Side-chain replacements in a minibinder against ribonuclease PH

A single cysteine lies in this site on ribonuclease PH from Enterobacteriaceae, partway along a helix rich in small and aliphatic residues. The binder is a helical protein of 80 residues. All structures and binding changes here are computed, with nothing measured at the bench.

Target sequence: MIQADGGTRTASITGACVALADALNKLVAAGKLKANPLKGMVAAVSVGIVNGEALCDLEYVEDSAAETDMNVVMTEDGRIIEVQGTAEGEPFTHEELLALLALAREGIESIVTTQKAALEN

Starting binder sequence: QSALAFFALFFGADDEELVEDFFAFVEDVAERFEEADSPEDFLAYFEEFLDEYAEEVEDNPELRRLAEALRLVMRTIFRN

Structure prediction before any mutation:
């Protein structure tokens, strides 16, 4: 079993970040804070290798066939907070790990764009 | 494009009560920032508040998972 609820964990992290940013924005709007103290967004994605191809799962639909599944948590500027993954089939190579991290970075950028849009009201 | 709508759609939650409960909790956490004299003080209050919340929602695995996700986000963003 791919890390049980791996997509649920990544969604929880991404969503919790939006919820926090929204709450702090409301305090700023109410005059209770001078500025939102958050320095940037945090988001998470699942990436994996399916039939030898690295894929980023921005939705849950591709996880069931993955040979490798890796959850990556990053700041919006690309610093890594967490990397969790296990090869379910053939062990992956160093080059495959780097490809997964690069793909995760691209996925994080996409999610952060969506997070920021949701906060702009 | 409210944050609430994003959360419900992205998280896939059909349970409106769960979403409202979590947002209310997050608002309580955010208000503690107003009370803190420093980021370190806020993080200490926050850790305590989350531990209490985790006990209150121990029978709700989705809310516990969200609370732990919030802990990770708080530790990362406010410390850096």
């Amino acid at each position: 079993m791919i890390q049980a609820d791996g997509g649920t964990r990544t969604a929880s992290i991404t969503g919790a970040c939006v919820a926090l940013a929204d709450a702090l924005n409301k305090l700023v709007a109410a005059g209770k804070l001078k500025a939102n103290p958050l320095k940037g967004m945090v988001a998470a994605v699942s990436v994996g290798i399916v039939n030898g191809e690295a894929l980023c799962d921005l939705e849950y639909v591709e996880d069931s066939a993955a040979e490798t599944d890796m959850n990556v948590v990053m700041t919006e500027d690309g610093r890594i907070i967490e990397v969790q993954g296990t090869a379910e089939g053939e062990p992956f190579t160093h080059e495959e790990l780097l490809a997964l991290l690069a793909l995760a970075r691209e996925g994080i950028e996409s999610i952060v764009t969506t997070q920021k849009a949701a906060l702009e009201n | 494009q409210s944050a609430l709508a994003f959360f419900a759609l992205f998280f896939g939650a059909d349970d409106e009560e769960l979403v409202e409960d979590f947002f209310a909790f997050v608002e309580d956490v955010a208000e503690r920032f107003e009370e803190a004299d420093s980021p370190e003080d806020f993080l200490a209050y926050f850790e305590e508040f989350l531990d209490e919340y985790a006990e209150e929602v121990e029978d709700n695995p989705e809310l516990r998972r969200l609370a732990e996700a919030l802990r990770l986000v708080m530790r990362t963003i406010f410390r850096n």

The cysteine is target C17, and binder helices 1, 2 and 4 gather around the helix that carries it. Binder helix 1 also reaches the target's C-terminal helix, while helices 2 and 4 extend to the loop around target P37. Each trial is compared with the baseline, meaning the best design so far, and every replacement is in the binder.

Trial 1. F10A, applied to the starting design, yields a binder predicted to match the baseline. In helix 1, F10 rests against target A11 and T14, whereas alanine only grazes target A11 and Y60. The ring appears dispensable, perhaps because neighbouring phenylalanines still cover this stretch. With nothing gained, F10 stays.

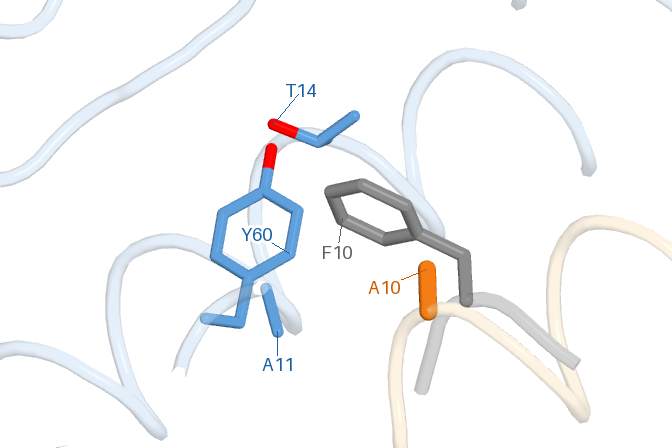
Binder F10A, with the old side chain in gray, the new one in orange, and target A11, T14 and Y60 in blue. Only one of the repeated predictions is pictured each time, with dashes for its possible hydrogen bonds; a bond that most other predictions lack is treated as absent in the text.

Trial 2. Incorporating F33I and L66H is expected to reduce affinity sharply. In the baseline, F33 of helix 2 lies against target L33 and P37, and L66 of helix 4 meets target S12. The variant cannot be placed reliably on the target, so its contacts are unknown. Burying a polar histidine in place of leucine is a plausible cause, but the two replacements are not separated. Both are dropped.

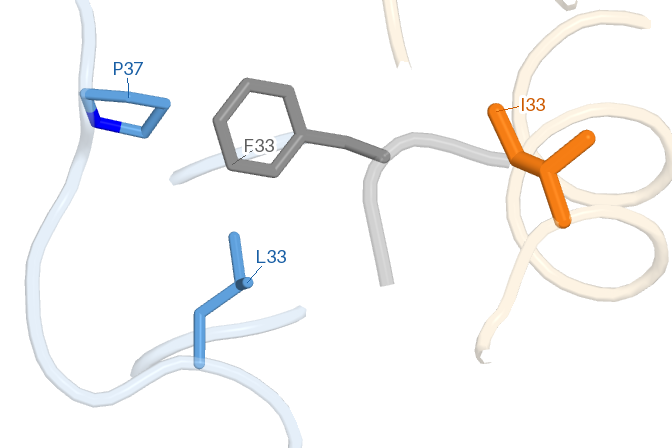
Binder F33I, overlaid on the earlier design's pose, with target L33 and P37.

Trial 3. After F11I, the modelled binder likely binds tighter. F11 in helix 1 spans target A11 and S12, and isoleucine keeps only the contact with A11. Near the start of that binder helix, A3 gains a backbone-to-backbone hydrogen bond with target A118. One reading is that a smaller hydrophobic side chain lets the whole helix settle better against the target. F11I enters the baseline.

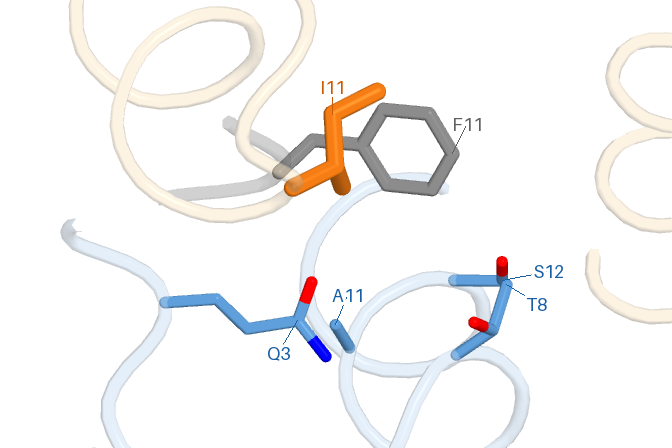
Binder F11I beside target Q3, T8, A11 and S12.

Trial 4. F6Y is the replacement under evaluation, and the result is predicted to bind about as tightly as the baseline. F6 of helix 1 sits between two target helices, touching T14 and V18 on one and T114, Q115 and A118 on the other. Tyrosine adds a hydrogen bond to target T114 but gives up T14. At target A118, binder S2 trades packing for a hydrogen bond to the backbone, and the bond from binder A3 disappears. Gains and losses seem to cancel, and F6 stays.

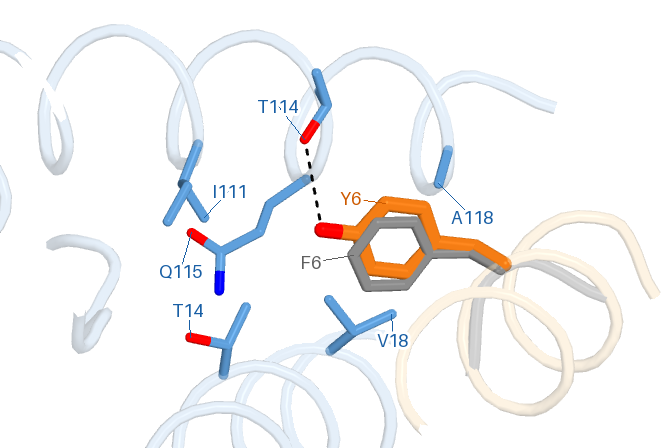
Binder F6Y among target T14, V18, T114, Q115 and A118.

Trial 5. F23G with V26L: probable impairment of predicted binding. Both lie in helix 2, where F23 covers target A19 and V26 touches target A19 and L20. Glycine makes no lasting contact, and leucine keeps only A19. Binder E27 loses its salt bridge to target K26, and binder A30 moves from target A23 and L24 to L27, which suggests a displaced helix. New contacts from binder F7 to target A19 and from the binder I77 backbone to target K39 do not compensate. Glycine's flexibility or leucine's bulk could be responsible, and neither is kept.

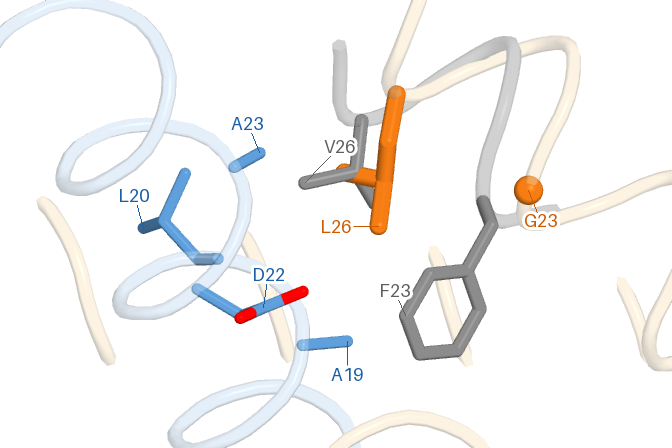
Binder F23G and V26L facing target A19, L20, D22 and A23.

Trial 6. Swapped into the baseline, F33L does not appreciably alter computed binding. The helix 2 ring lies on target P37, while leucine only brushes target L24 and P37. Elsewhere, binder F10 picks up target I111. Aromatic rings often stack well on proline, but this pairing does not seem essential. The baseline keeps F33.

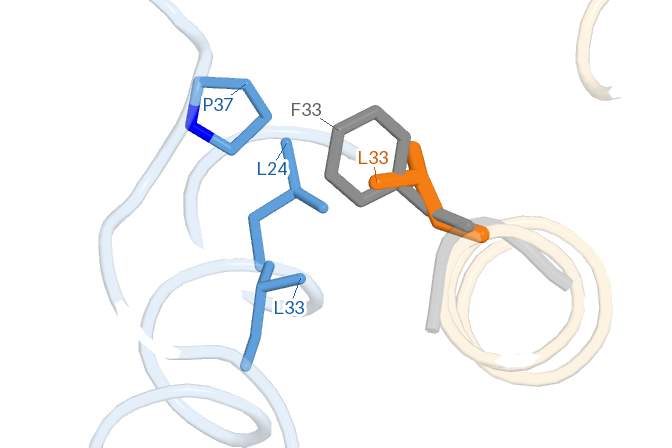
Binder F33L near target L24, L33 and P37.

Trial 7. L70N and V73I, applied together, yield a binder predicted to be far looser. In the baseline these helix 4 residues grip the central target helix, L70 at target L20 and V73 at target C17. No dependable bound arrangement emerges for the variant. Asparagine would put a polar amide against a leucine, and isoleucine might crowd the cysteine, so either could contribute. Both are discarded.

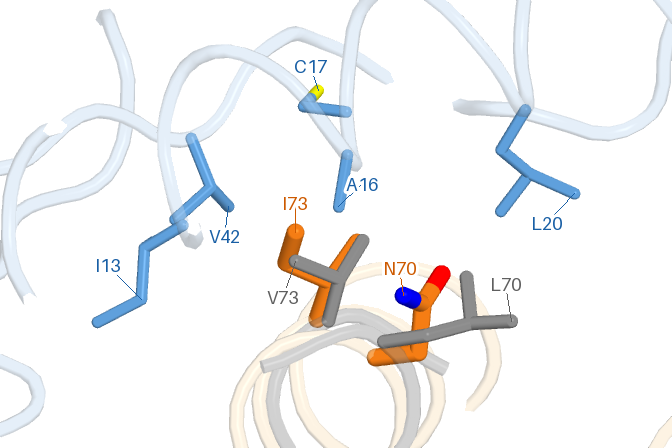
Binder L70N and V73I with target I13, A16, C17, L20 and V42.

Trial 8. Incorporating F6V and L70W is predicted to cut affinity severely. Again the binder's placement is too uncertain for new contacts to be read. Valine may be too short for the space F6 fills between target V18 and T114, and tryptophan may be too large to fit against target L20. Both variants that alter binder L70 fare very badly, although each carries a second replacement. The baseline is unchanged.

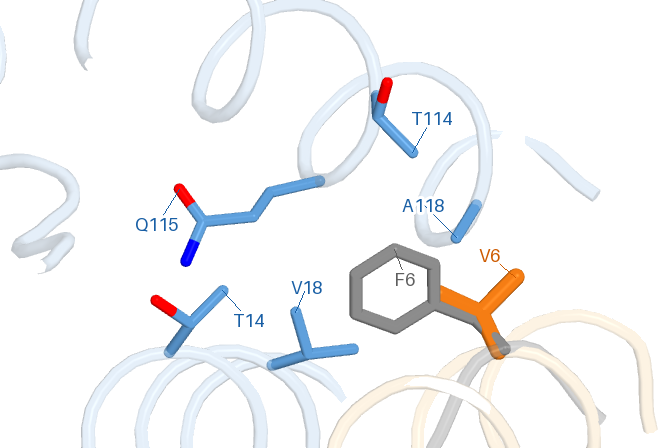
Binder F6V with target T14, V18, T114, Q115 and A118.

Trial 9. After L9Y, the modelled binder likely binds as before. L9 in helix 1 has no persistent contact with the target, and tyrosine just reaches target M1. A glancing touch at the end of a chain probably buries too little surface to matter. L9 stays.

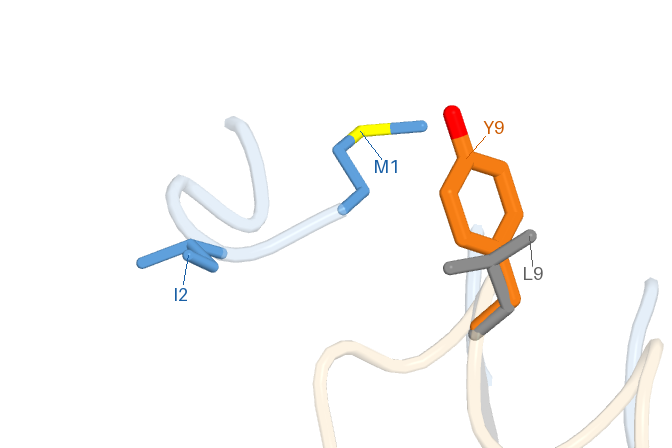
Binder L9Y near target M1 and I2.

Trial 10. Under evaluation are E34S and I77L, and the resulting binder is predicted to be tighter than the baseline. In helix 2, E34 lies against target K32. Serine contacts target L33 instead, and binder E31 forms a salt bridge with K32. In helix 4, I77 touches target L38, while leucine reaches both L38 and V42. The benefit could come from the new charge pairing, from leucine branching farther from the backbone, or from both. The two replacements are carried forward.

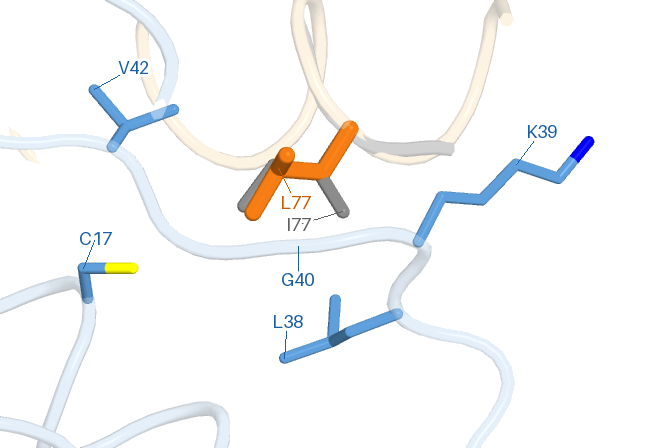
Binder I77L among target C17, L38, K39, G40 and V42.

Trial 11. I11V with F23M: probably a wash for predicted binding. In helix 1, I11 sits against target A11, whereas the shorter valine only skims target A11, S12 and G15. In helix 2, methionine preserves the contact of F23 with target A19, suggesting that a flexible nonpolar chain can cover this methyl group much as a ring does. Binder S2 loses touch with target N121. Neither replacement is adopted.

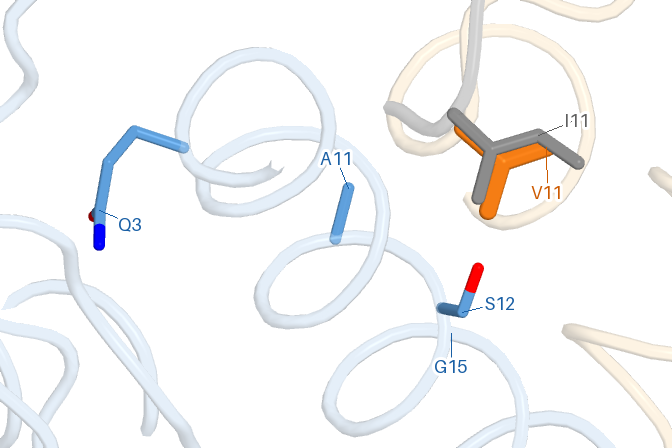
Binder I11V beside target Q3, A11, S12 and G15.

Trial 12. Introduced into the baseline, D14K leaves computed binding about the same. D14, in a binder loop, has no stable partner on the target. Lysine forms a hydrogen bond to target Q3, while binder F78 loses contact with target L38. A hydrogen bond at the rim competes with water, which may be why it brings no net benefit. D14 stays.

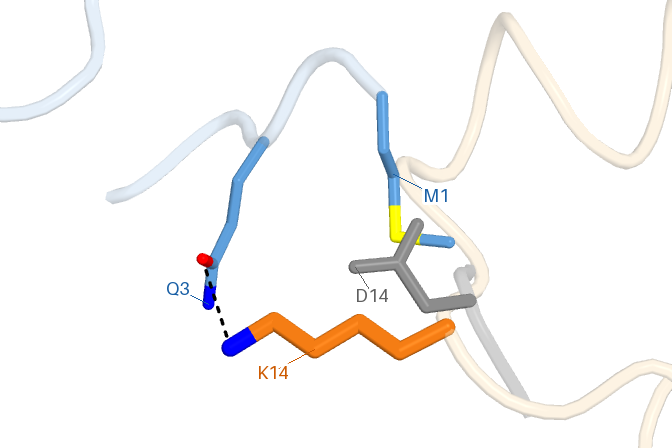
Binder D14K near target M1 and Q3.

Trial 13. A3Y and I11S, applied to the baseline, yield a binder expected to be looser. Both are in helix 1. A3 touches target D22, and tyrosine extends this to target V18, but serine gives up the hold of I11 on target A11. The contact between binder S2 and target N121 also goes. Loss of nonpolar packing at position 11 is a reasonable explanation, though crowding by tyrosine cannot be excluded. Both are set aside.

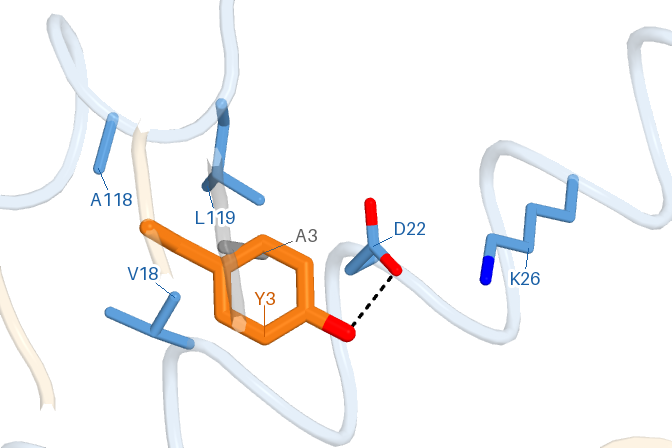
Binder A3Y with target V18, D22, K26, A118 and L119.

Trial 14. Incorporating G12F and F78V is predicted to lower affinity. Binder position 12, in a loop, has no consistent target contact with either residue. In helix 4, F78 rests on target P37 and L38, while valine makes only faint contact with these and K39. Binder S34 loses target L33 and binder T76 loses target V42, although binder F33 gains target L24 and binder V73 gains target A16 and V42. Valine may be too short here, or removing glycine may strain the binder's loop. Neither is retained.

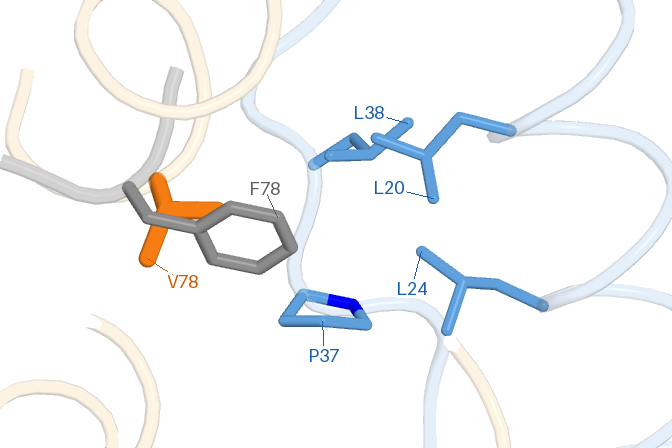
Binder F78V facing target L20, L24, P37 and L38.

Trial 15. After L9F, the binder is expected to bind much as before. Neither leucine nor phenylalanine engages the target steadily from this helix 1 position. Together with L9Y, this suggests that a ring here finds little to lie against. The baseline keeps L9.

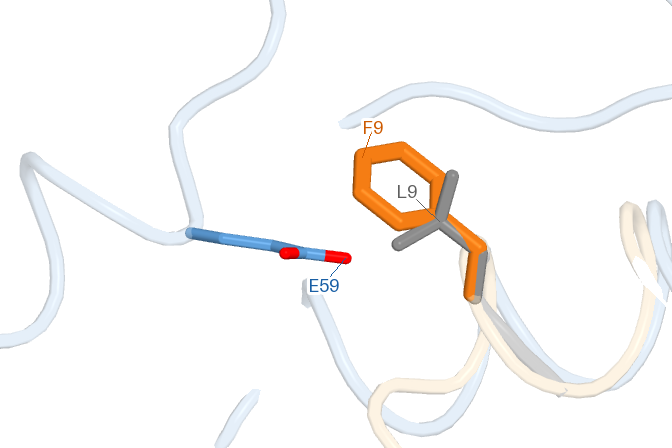
Binder L9F shown with target E59.

Trial 16. A3V is being evaluated, and the result is a binder computed to be about as tight as the baseline. Valine keeps the alanine's contact with target D22 and adds target V18 and L119, while binder S2 parts from target N121. The start of helix 1 seems to have room for a little more bulk without profiting from it. A3 stays.

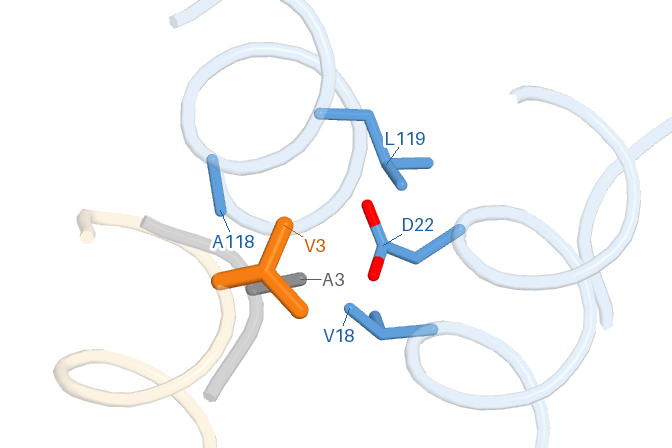
Binder A3V among target V18, D22, A118 and L119.

Trial 17. Swapped into the baseline, F78L boosts predicted binding. Leucine touches target P37 and L38 just as phenylalanine does. The difference appears next door in helix 4, where binder L77 gains packing against target G40 and M41 and a backbone-to-backbone hydrogen bond with target K39. Leucine plausibly lets the helix end draw closer to the target loop while retaining a reach that valine lacks. F78L is kept.

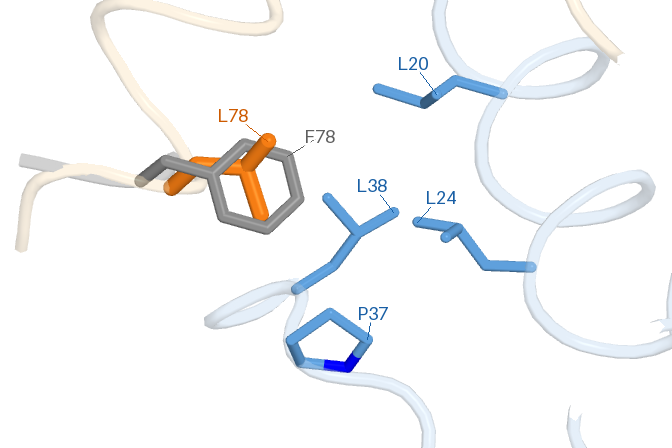
Binder F78L facing target L20, L24, P37 and L38.

The best design overall carries F11I, E34S, I77L and F78L. It is predicted to bind far better than the starting design, and its interface is modelled with confidence.

Final binder sequence: QSALAFFALFIGADDEELVEDFFAFVEDVAERFSEADSPEDFLAYFEEFLDEYAEEVEDNPELRRLAEALRLVMRTLLRN

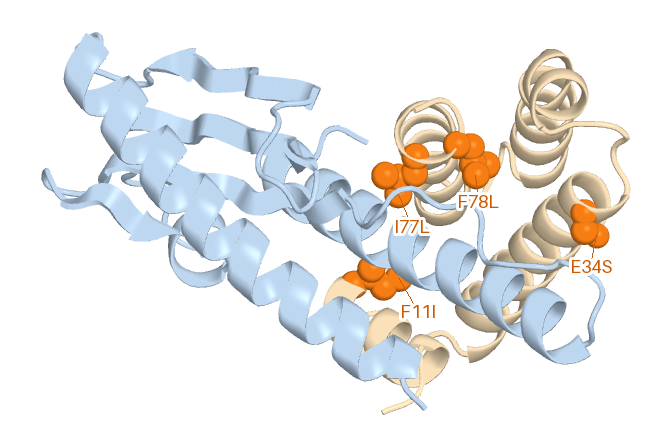
The whole final complex, with the target in pale blue, the binder in pale orange, and the side chains that differ from the start as orange spheres.

The predictions favor a largely nonpolar binder face wrapped around the target helix that bears C17. On binder helix 4, this means L66, L70 and V73 against target S12, L20 and C17, followed by leucines at 77 and 78 against the target stretch from P37 to V42. On binder helix 1, they favor an aromatic ring at position 6 between the two target helices and a medium aliphatic residue at 11. At both 11 and 78, a single replacement shows an aliphatic side chain outperforming phenylalanine in predicted binding, accompanied by a new backbone hydrogen bond from another residue. Binder helix 2 covers target A19 to L24 with a sizeable nonpolar residue at 23 and the compact V26 and A30, while its E27 and E31 pair with target K26 and K32, the latter bridge appearing when S34 and L77 arrive.

The predictions argue against polar residues at binder positions 11, 66 and 70, tryptophan at 70, valine at 6 or 78, and glycine at 23 alongside leucine at 26. All of these warnings rest on paired replacements, so the individual causes remain uncertain. The rings at binder positions 10 and 33 can each be given up at little predicted cost, and extra rim contacts from positions 3, 9 and 14 bring no predicted gain.